# Side-chain changes in a minibinder for a pentapeptide repeat protein

The target is a pentapeptide repeat-containing protein from Streptomyces.

Target sequence: MTDRYVEAIKLLASDRTVERLGGIYALERIMRDSPKDHLTVVEVLASFIREHTLVATDEEEPLQSDHHPTEPVQAALTVLGRRPIAHEPFRIDLRGTDLRGADLKQARLDRVRLGSARLDGSDLTEARLEDAWLQETRLEGVWLDRAYLSAANLRAANLRGASLVDANLAQAKLIGTDLSTAHGCTTEQIQAAAVLDESTKLPAVE

Starting binder: KKKRKKKREKYEEKFDKIQRAFYKLLRLFADGGISTEEFFKLVKKYFKEEEKLEEEEEEEEEEEERERR

The predicted pose of the binder on its target:
Amino acid sequence: MTDRYVEAIKLLASDRTVERLGGIYALERIMRDSPKDHLTVVEVLASFIREHTLVATDEEEPLQSDHHPTEPVQAALTVLGRRPIAHEPFRIDLRGTDLRGADLKQARLDRVRLGSARLDGSDLTEARLEDAWLQETRLEGVWLDRAYLSAANLRAANLRGASLVDANLAQAKLIGTDLSTAHGCTTEQIQAAAVLDESTKLPAVE
Amino acid sequence: KKKRKKKREKYEEKFDKIQRAFYKLLRLFADGGISTEEFFKLVKKYFKEEEKLEEEEEEEEEEEERERR
């Protein structure tokens, strides 16, 4: 088993895309075959995503703000999002990562730490985000249709232009959250379900 | 509040420090600079530190929520 680890991590550390993809999928298989290795694989994949998605670097170089994850980063996100259910004594940490345009449909991201991350234009349709920490996260134009956001911490998050059709916001913390141009939910639905105050920017009456 | 923001920055700095150490560990392992046995010993240490810090932060969040009620 340790030889599989060595080979997978060497592939992941490569500069070549095809080798990185091979490493990511090898790590997924290790995680599924060996539950005792779950936490190590999860952290290796999270570390890879963090290393390759630094927000400040992307903002300094291109003028275009509309990015998609690289193929290896997207693969790592996909593998994390469909990982087996296991005990995770700490939150997966993706704070400050640039994940704009990511495909995260149906991803298991419950309890994940995404504070200050950029998720503009990403697809989180049916994602599980229960108890996720999303403070100050940029979520402009994101698809959150049918997403599970119960008890999520969205304090000061930017949800302008987000789609929230049938999203579950029960007990979500929306203090300071900008929902002013979000759609697919009414002010009444948000006020009935979520925790908010006068700093919360609510969508127009529908 | 300014006091709560400073507490959050404290925990962010501590997490960032632990995560940078994990990055260095990964690179060292990938380059062959430590044995597989050493790598997994240090991964265990990383998880213990991360778990402790997570528990401290969650306890403070829960206490702040109770105080707001």

All structures and outcomes here come from computed predictions, not from measurements of binding.

## Charged contacts and the binder's ends

Candidate 1 makes the change E65D in binder helix 2. The starting design has no reliable placement on the target, so the contacts of E65 are unknown. What does E65D do to the predicted strength of the complex?

Result: It strengthens it greatly, and this becomes the running best. D65 forms a salt bridge with target K173. The shorter acid may suit that spacing, though one bridge may not explain so large a gain.

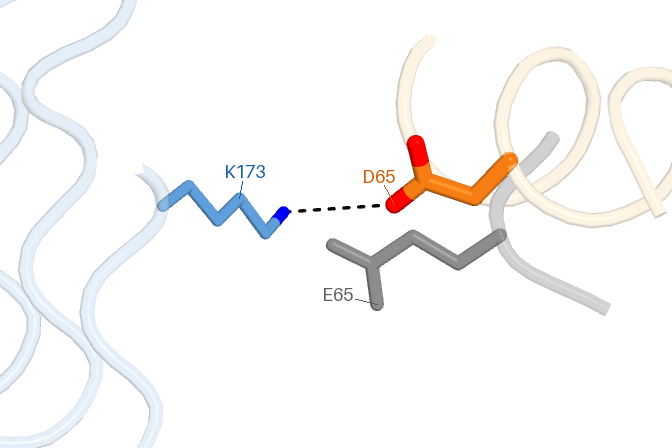
E65D with target K173; close-ups show the old side chain in gray, the new one in orange and target residues in blue. Dashes in these pictures mark polar contacts in a single prediction; the text follows the consensus of the predictions, so the two can differ.

Candidate 2 combines E50I and E58N in helix 2. E50 touches target F90 and lies near the like-charged E43, while E58 pairs with target R91 and rests against W133. Is this variant expected to keep, gain or lose binding?

Result: It is likely to lose a great deal. The F90 and W133 contacts survive and binder F29 reaches target Y5, but neutral N58 forms no salt bridge. The binder also loses the links from Q19, E54 and E57 to target R50, R111 and R95, respectively. This thinner polar network probably matters, though neither change can be singled out.

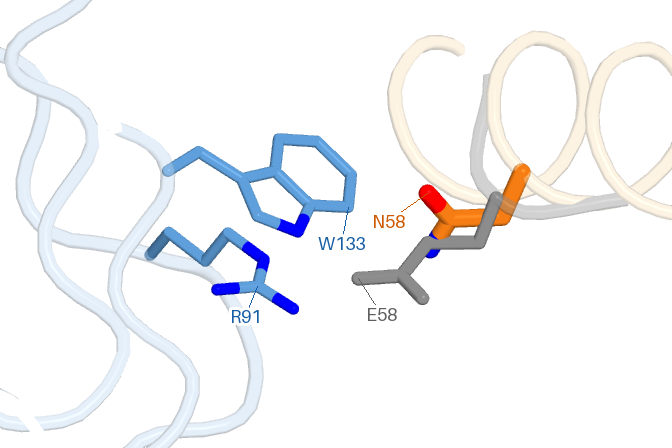
E58N with target R91 and W133.

Candidate 3 brings R8L in helix 1 and R68L in helix 2. R8 forms a salt bridge with target E136, and R68 sits near another positive charge, target R155. Say whether the pair raises predicted binding.

Result: It does, and both changes are carried forward. L8 only grazes E136, while L68 settles against target I175. Binder F29 also gains target Y5, and E61 hydrogen-bonds to target N153. Trading repulsion for a hydrophobic contact plausibly outweighs the lost bridge, but the changes are not tested apart.

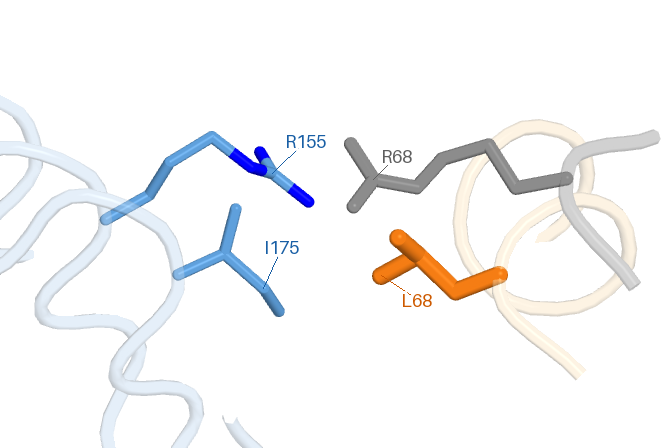
R68L with target R155 and I175, the old binder overlaid on the new pose.

## The target's helices and nearby loops

Candidate 4 pairs E12I in helix 1 with F40G in helix 2. E12 lies against target R95, and F40 against target Y5. Is the variant predicted to be better, worse or the same as the running best?

Result: Worse. I12 still touches R95, but G40 merely brushes target M1. Binder F29 loses Y5 and Q19 loses its close fit against target D93, although binder K5 and L8 gain contacts around target E136. Uncovering Y5, removing an acid beside R95 and placing glycine in a helix could each contribute.

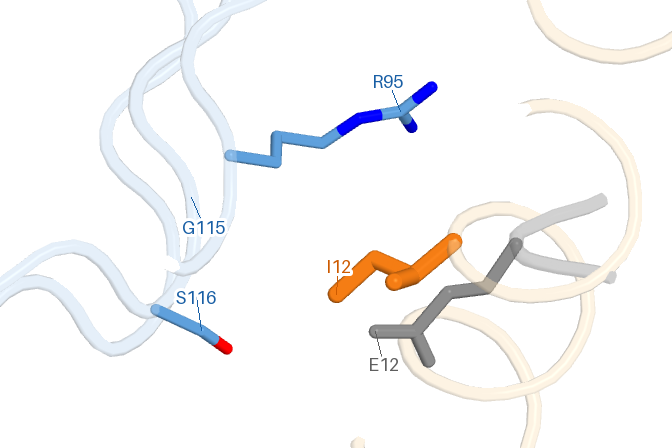
E12I with target R95, G115 and S116.

Candidate 5 is E51Y, at a helix 2 position that touches target P89. Briefly: E51Y and predicted binding?

Result: It impairs it severely. Y51 still touches P89, so the contacts do not explain the drop.

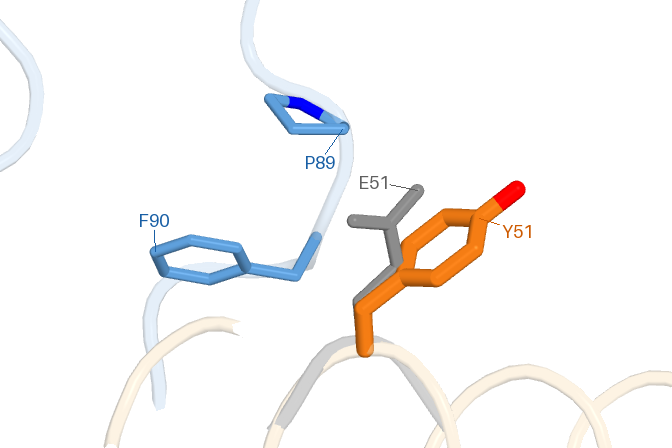
E51Y with target P89 and F90.

Candidate 6 is F47N. In helix 2, F47 nestles among target L39, T40, E43 and F90. Should this variant be expected to bind worse than the running best?

Result: Yes, far worse. The binder can no longer be placed reliably. A small polar amide probably cannot fill the largely nonpolar space that the ring occupies between a target helix and a loop.

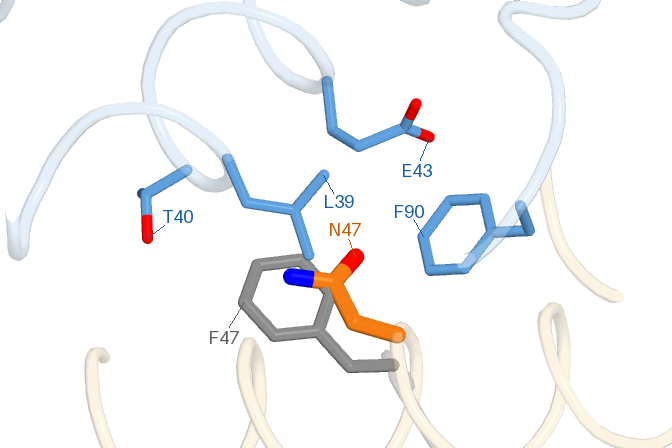
F47N with target L39, T40, E43 and F90, the variant overlaid on the earlier pose.

Candidate 7 is Q19D in helix 1. Q19 lies against target R50 and D93 and hydrogen-bonds to both. How does Q19D affect the modelled strength of the complex?

Result: It weakens it sharply, leaving no dependable binding arrangement. Glutamine can both donate and accept hydrogen bonds, which suits a spot between opposite charges. Aspartate is shorter, lacks the donor and would likely repel D93.

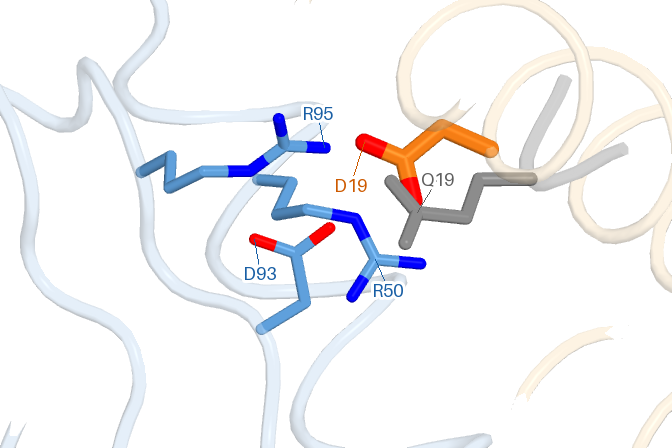
Q19D with target R50, D93 and R95.

Candidate 8 carries F29Y in helix 1 and E57D in helix 2. F29 covers target Y5, V6 and I9, while E57 pairs with target R113 and touches W133. Would you expect binding to be kept, gained or lost?

Result: Some is likely to be lost. Both new residues keep the same partners, and binder F40 even adds target T40. The contacts leave the decline unexplained, and either change could be responsible.

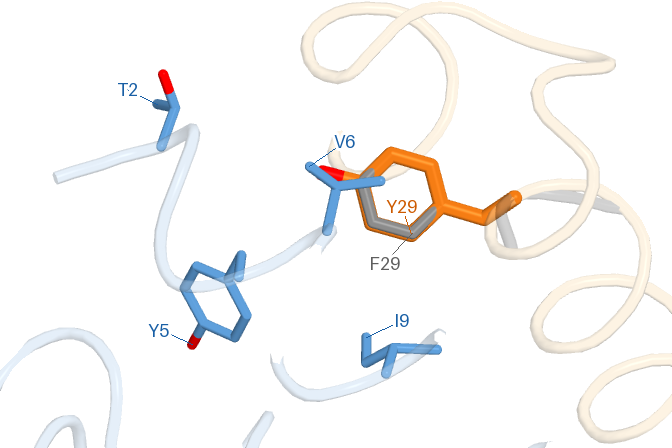
F29Y with target T2, Y5, V6 and I9.

Candidate 9 joins F22Y in helix 1 to E51L in helix 2. F22 rests on target E43, V44 and S47, and E51 on target P89. Do these changes raise predicted binding?

Result: They don't; they lower it greatly, and the placement becomes uncertain. The added hydroxyl may crowd the target helix. However, E51Y alone is also costly, so losing that glutamate could be enough.

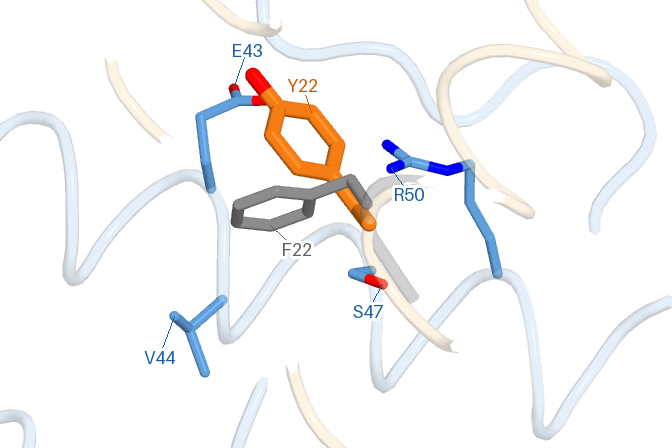
F22Y with target E43, V44, S47 and R50, the variant overlaid on the earlier pose.

## The arginine-rich loops

Candidate 10 is E12D. In helix 1, E12 touches target R95 without forming a salt bridge. Is predicted binding better, worse or the same as for the running best?

Result: Better, and D12 is carried forward. It keeps the contact and adds a salt bridge to R95, while binder R4 now touches target R155. The shorter side chain seems to position its charge better.

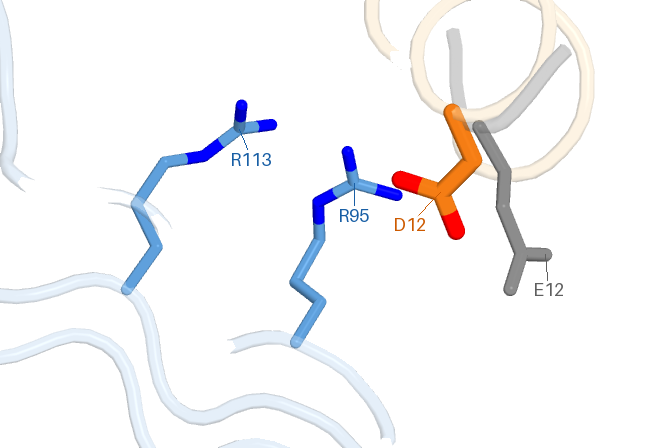
E12D with target R95 and R113.

Candidate 11 combines R4Y in helix 1 with E54A in helix 2. R4 presses against the like-charged target R155. E54 touches target F90 and R91 and forms salt bridges with R91 and R111. In brief, what is the predicted effect on binding?

Result: It improves, and both changes join the running best. Y4 lies against target Q135 and R155 and hydrogen-bonds to Q135 and N153. A54 keeps only F90, but binder E58 takes over the bridge to R111. Relieved repulsion and this handover may explain the gain, which belongs to the pair.

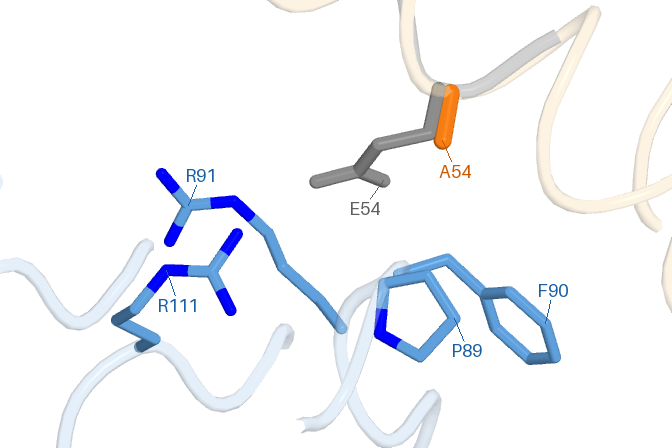
E54A with target P89, F90, R91 and R111.

## Around target F90, W133 and the helical face

Candidate 12 makes E50T and E61Q in helix 2. E50 touches target F90 near the negative E43, while E61 touches target W133 and hydrogen-bonds to N153. Is the variant predicted to bind worse than the running best?

Result: No, about the same, and the running best stands. The F90 and W133 contacts persist. The charge clash and the hydrogen bond both disappear, as does the close fit of binder Q19 against target D93. These effects may be small or may cancel.

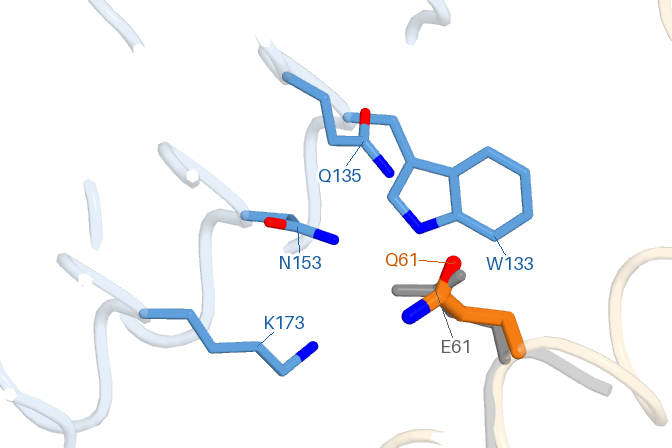
E61Q with target W133, Q135, N153 and K173.

Candidate 13 has Q19N in helix 1 and F47N in helix 2. Q19 now hydrogen-bonds to target R50, D93 and R95, and F47 contacts target L39, T40, E43 and F90. What happens to the computed strength of the complex?

Result: It falls steeply, and no reliable placement remains. Asparagine may be too short at position 19, but F47N alone already causes such a collapse, so Q19N cannot be judged here.

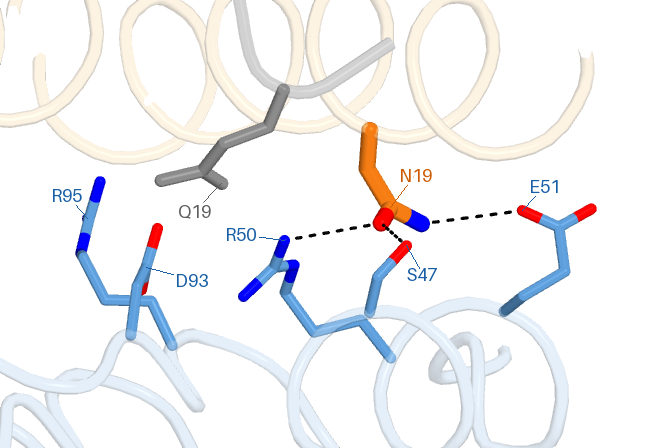
Q19N with target S47, R50, E51, D93 and R95.

Candidate 14 applies F47N by itself to the present running best, where F47 still sits among target L39, T40, E43 and F90. Is binding expected to hold, rise or fall?

Result: It is likely to fall a long way, again with no trustworthy placement. The gains made elsewhere apparently cannot replace this ring.

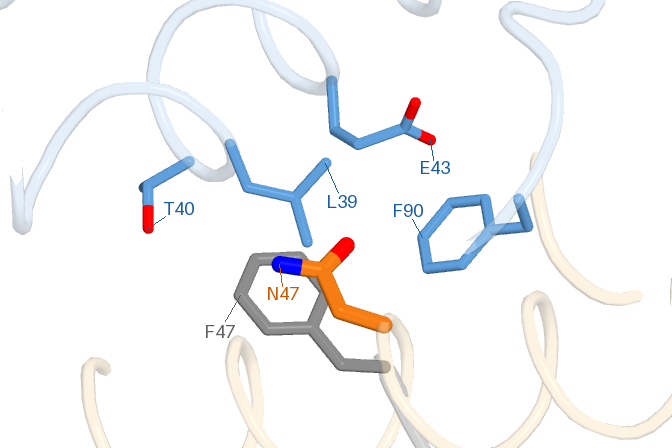
F47N with target L39, T40, E43 and F90, the variant overlaid on the earlier pose.

Candidate 15 makes L8Q and F29A in helix 1. L8 touches target Q135, and F29 spans target Y5, V6 and I9. Say whether predicted binding rises.

Result: It doesn't; it stays about flat, and neither change is kept. Q8 just skims Q135, and A29 just skims I9. The original contacts appear dispensable, perhaps because binder F39 and F40 cover the same target helix.

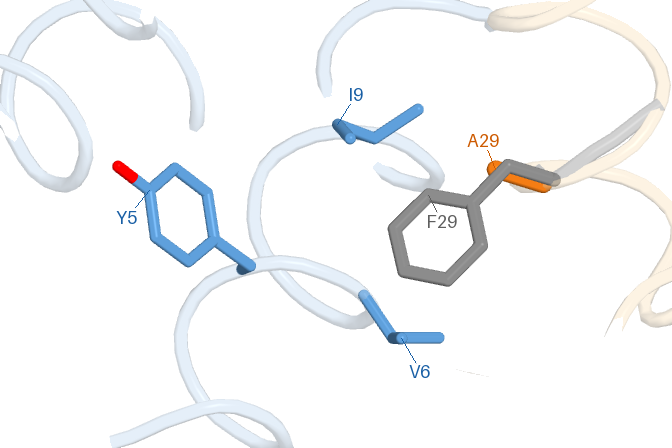
F29A with target Y5, V6 and I9.

Candidate 16 is E50T alone, at the helix 2 position touching target F90 and close to E43. Is the prediction better, worse or the same as for the running best?

Result: About the same, so it is not adopted. T50 keeps F90 and removes the like-charge pairing, suggesting that this repulsion costs little.

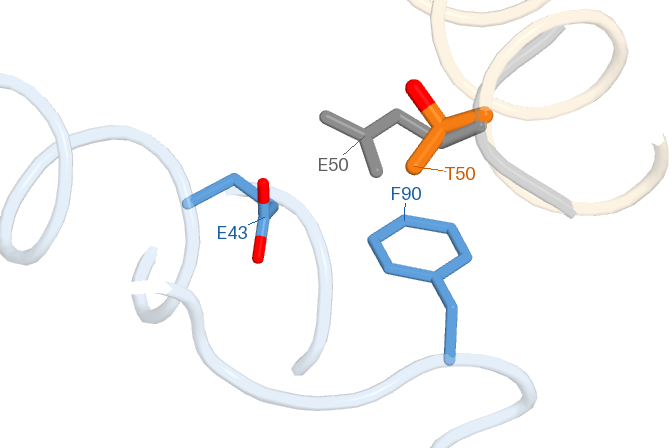
E50T with target E43 and F90.

Candidate 17 is T36L in helix 2, where T36 makes only glancing contact with target V6. Briefly: T36L and modelled binding?

Result: No notable effect, and T36 stays. L36 reaches target T2, but a contact at this edge probably adds little.

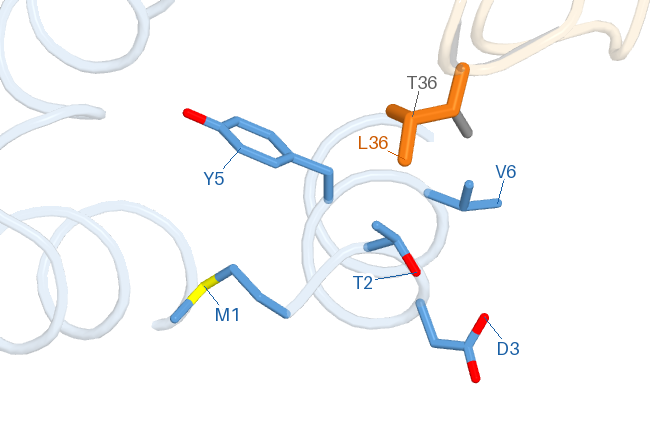
T36L with target M1, T2, D3, Y5 and V6.

## What this target wants from a binder

The overall best is candidate 11, carrying R4Y, R8L, E12D, E54A, E65D and R68L. It is predicted to bind far better than the starting design, with a confidently modelled interface.

Final binder: KKKYKKKLEKYDEKFDKIQRAFYKLLRLFADGGISTEEFFKLVKKYFKEEEKLAEEEEEEEEEEDRELR

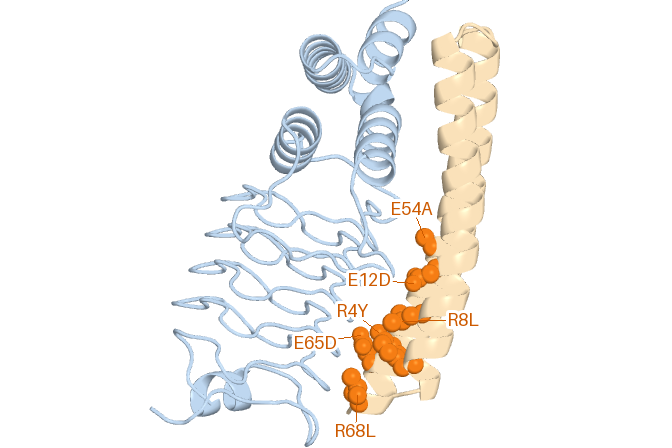
The final complex, with the target in pale blue, the binder in pale orange and side chains that differ from the start as orange spheres.

The predictions favor a large hydrophobic ring at binder position 47, beside target L39 and F90, and glutamine at 19, spanning target R50, D93 and R95. They also favor keeping E51 near target P89, for reasons the contacts do not reveal. Binder F22 and F40 against the target's helices look worth keeping, though each is changed only as part of a pair.

Along the target's positively charged loops, the predictions favor acids of suitable length: binder D12 for target R95 and D65 for K173, with E57 and E58 pairing with R113, R91 and R111. Near target R155, designs with uncharged Y4 and L68 fare better than those with arginines. Binder positions 8, 29, 36, 50 and 61 tolerate some substitutions.

The changes to avoid, by these predictions, are asparagine at 47, aspartate at 19 and tyrosine at 51, along with the pairs E50I with E58N, E12I with F40G, F29Y with E57D, and F22Y with E51L.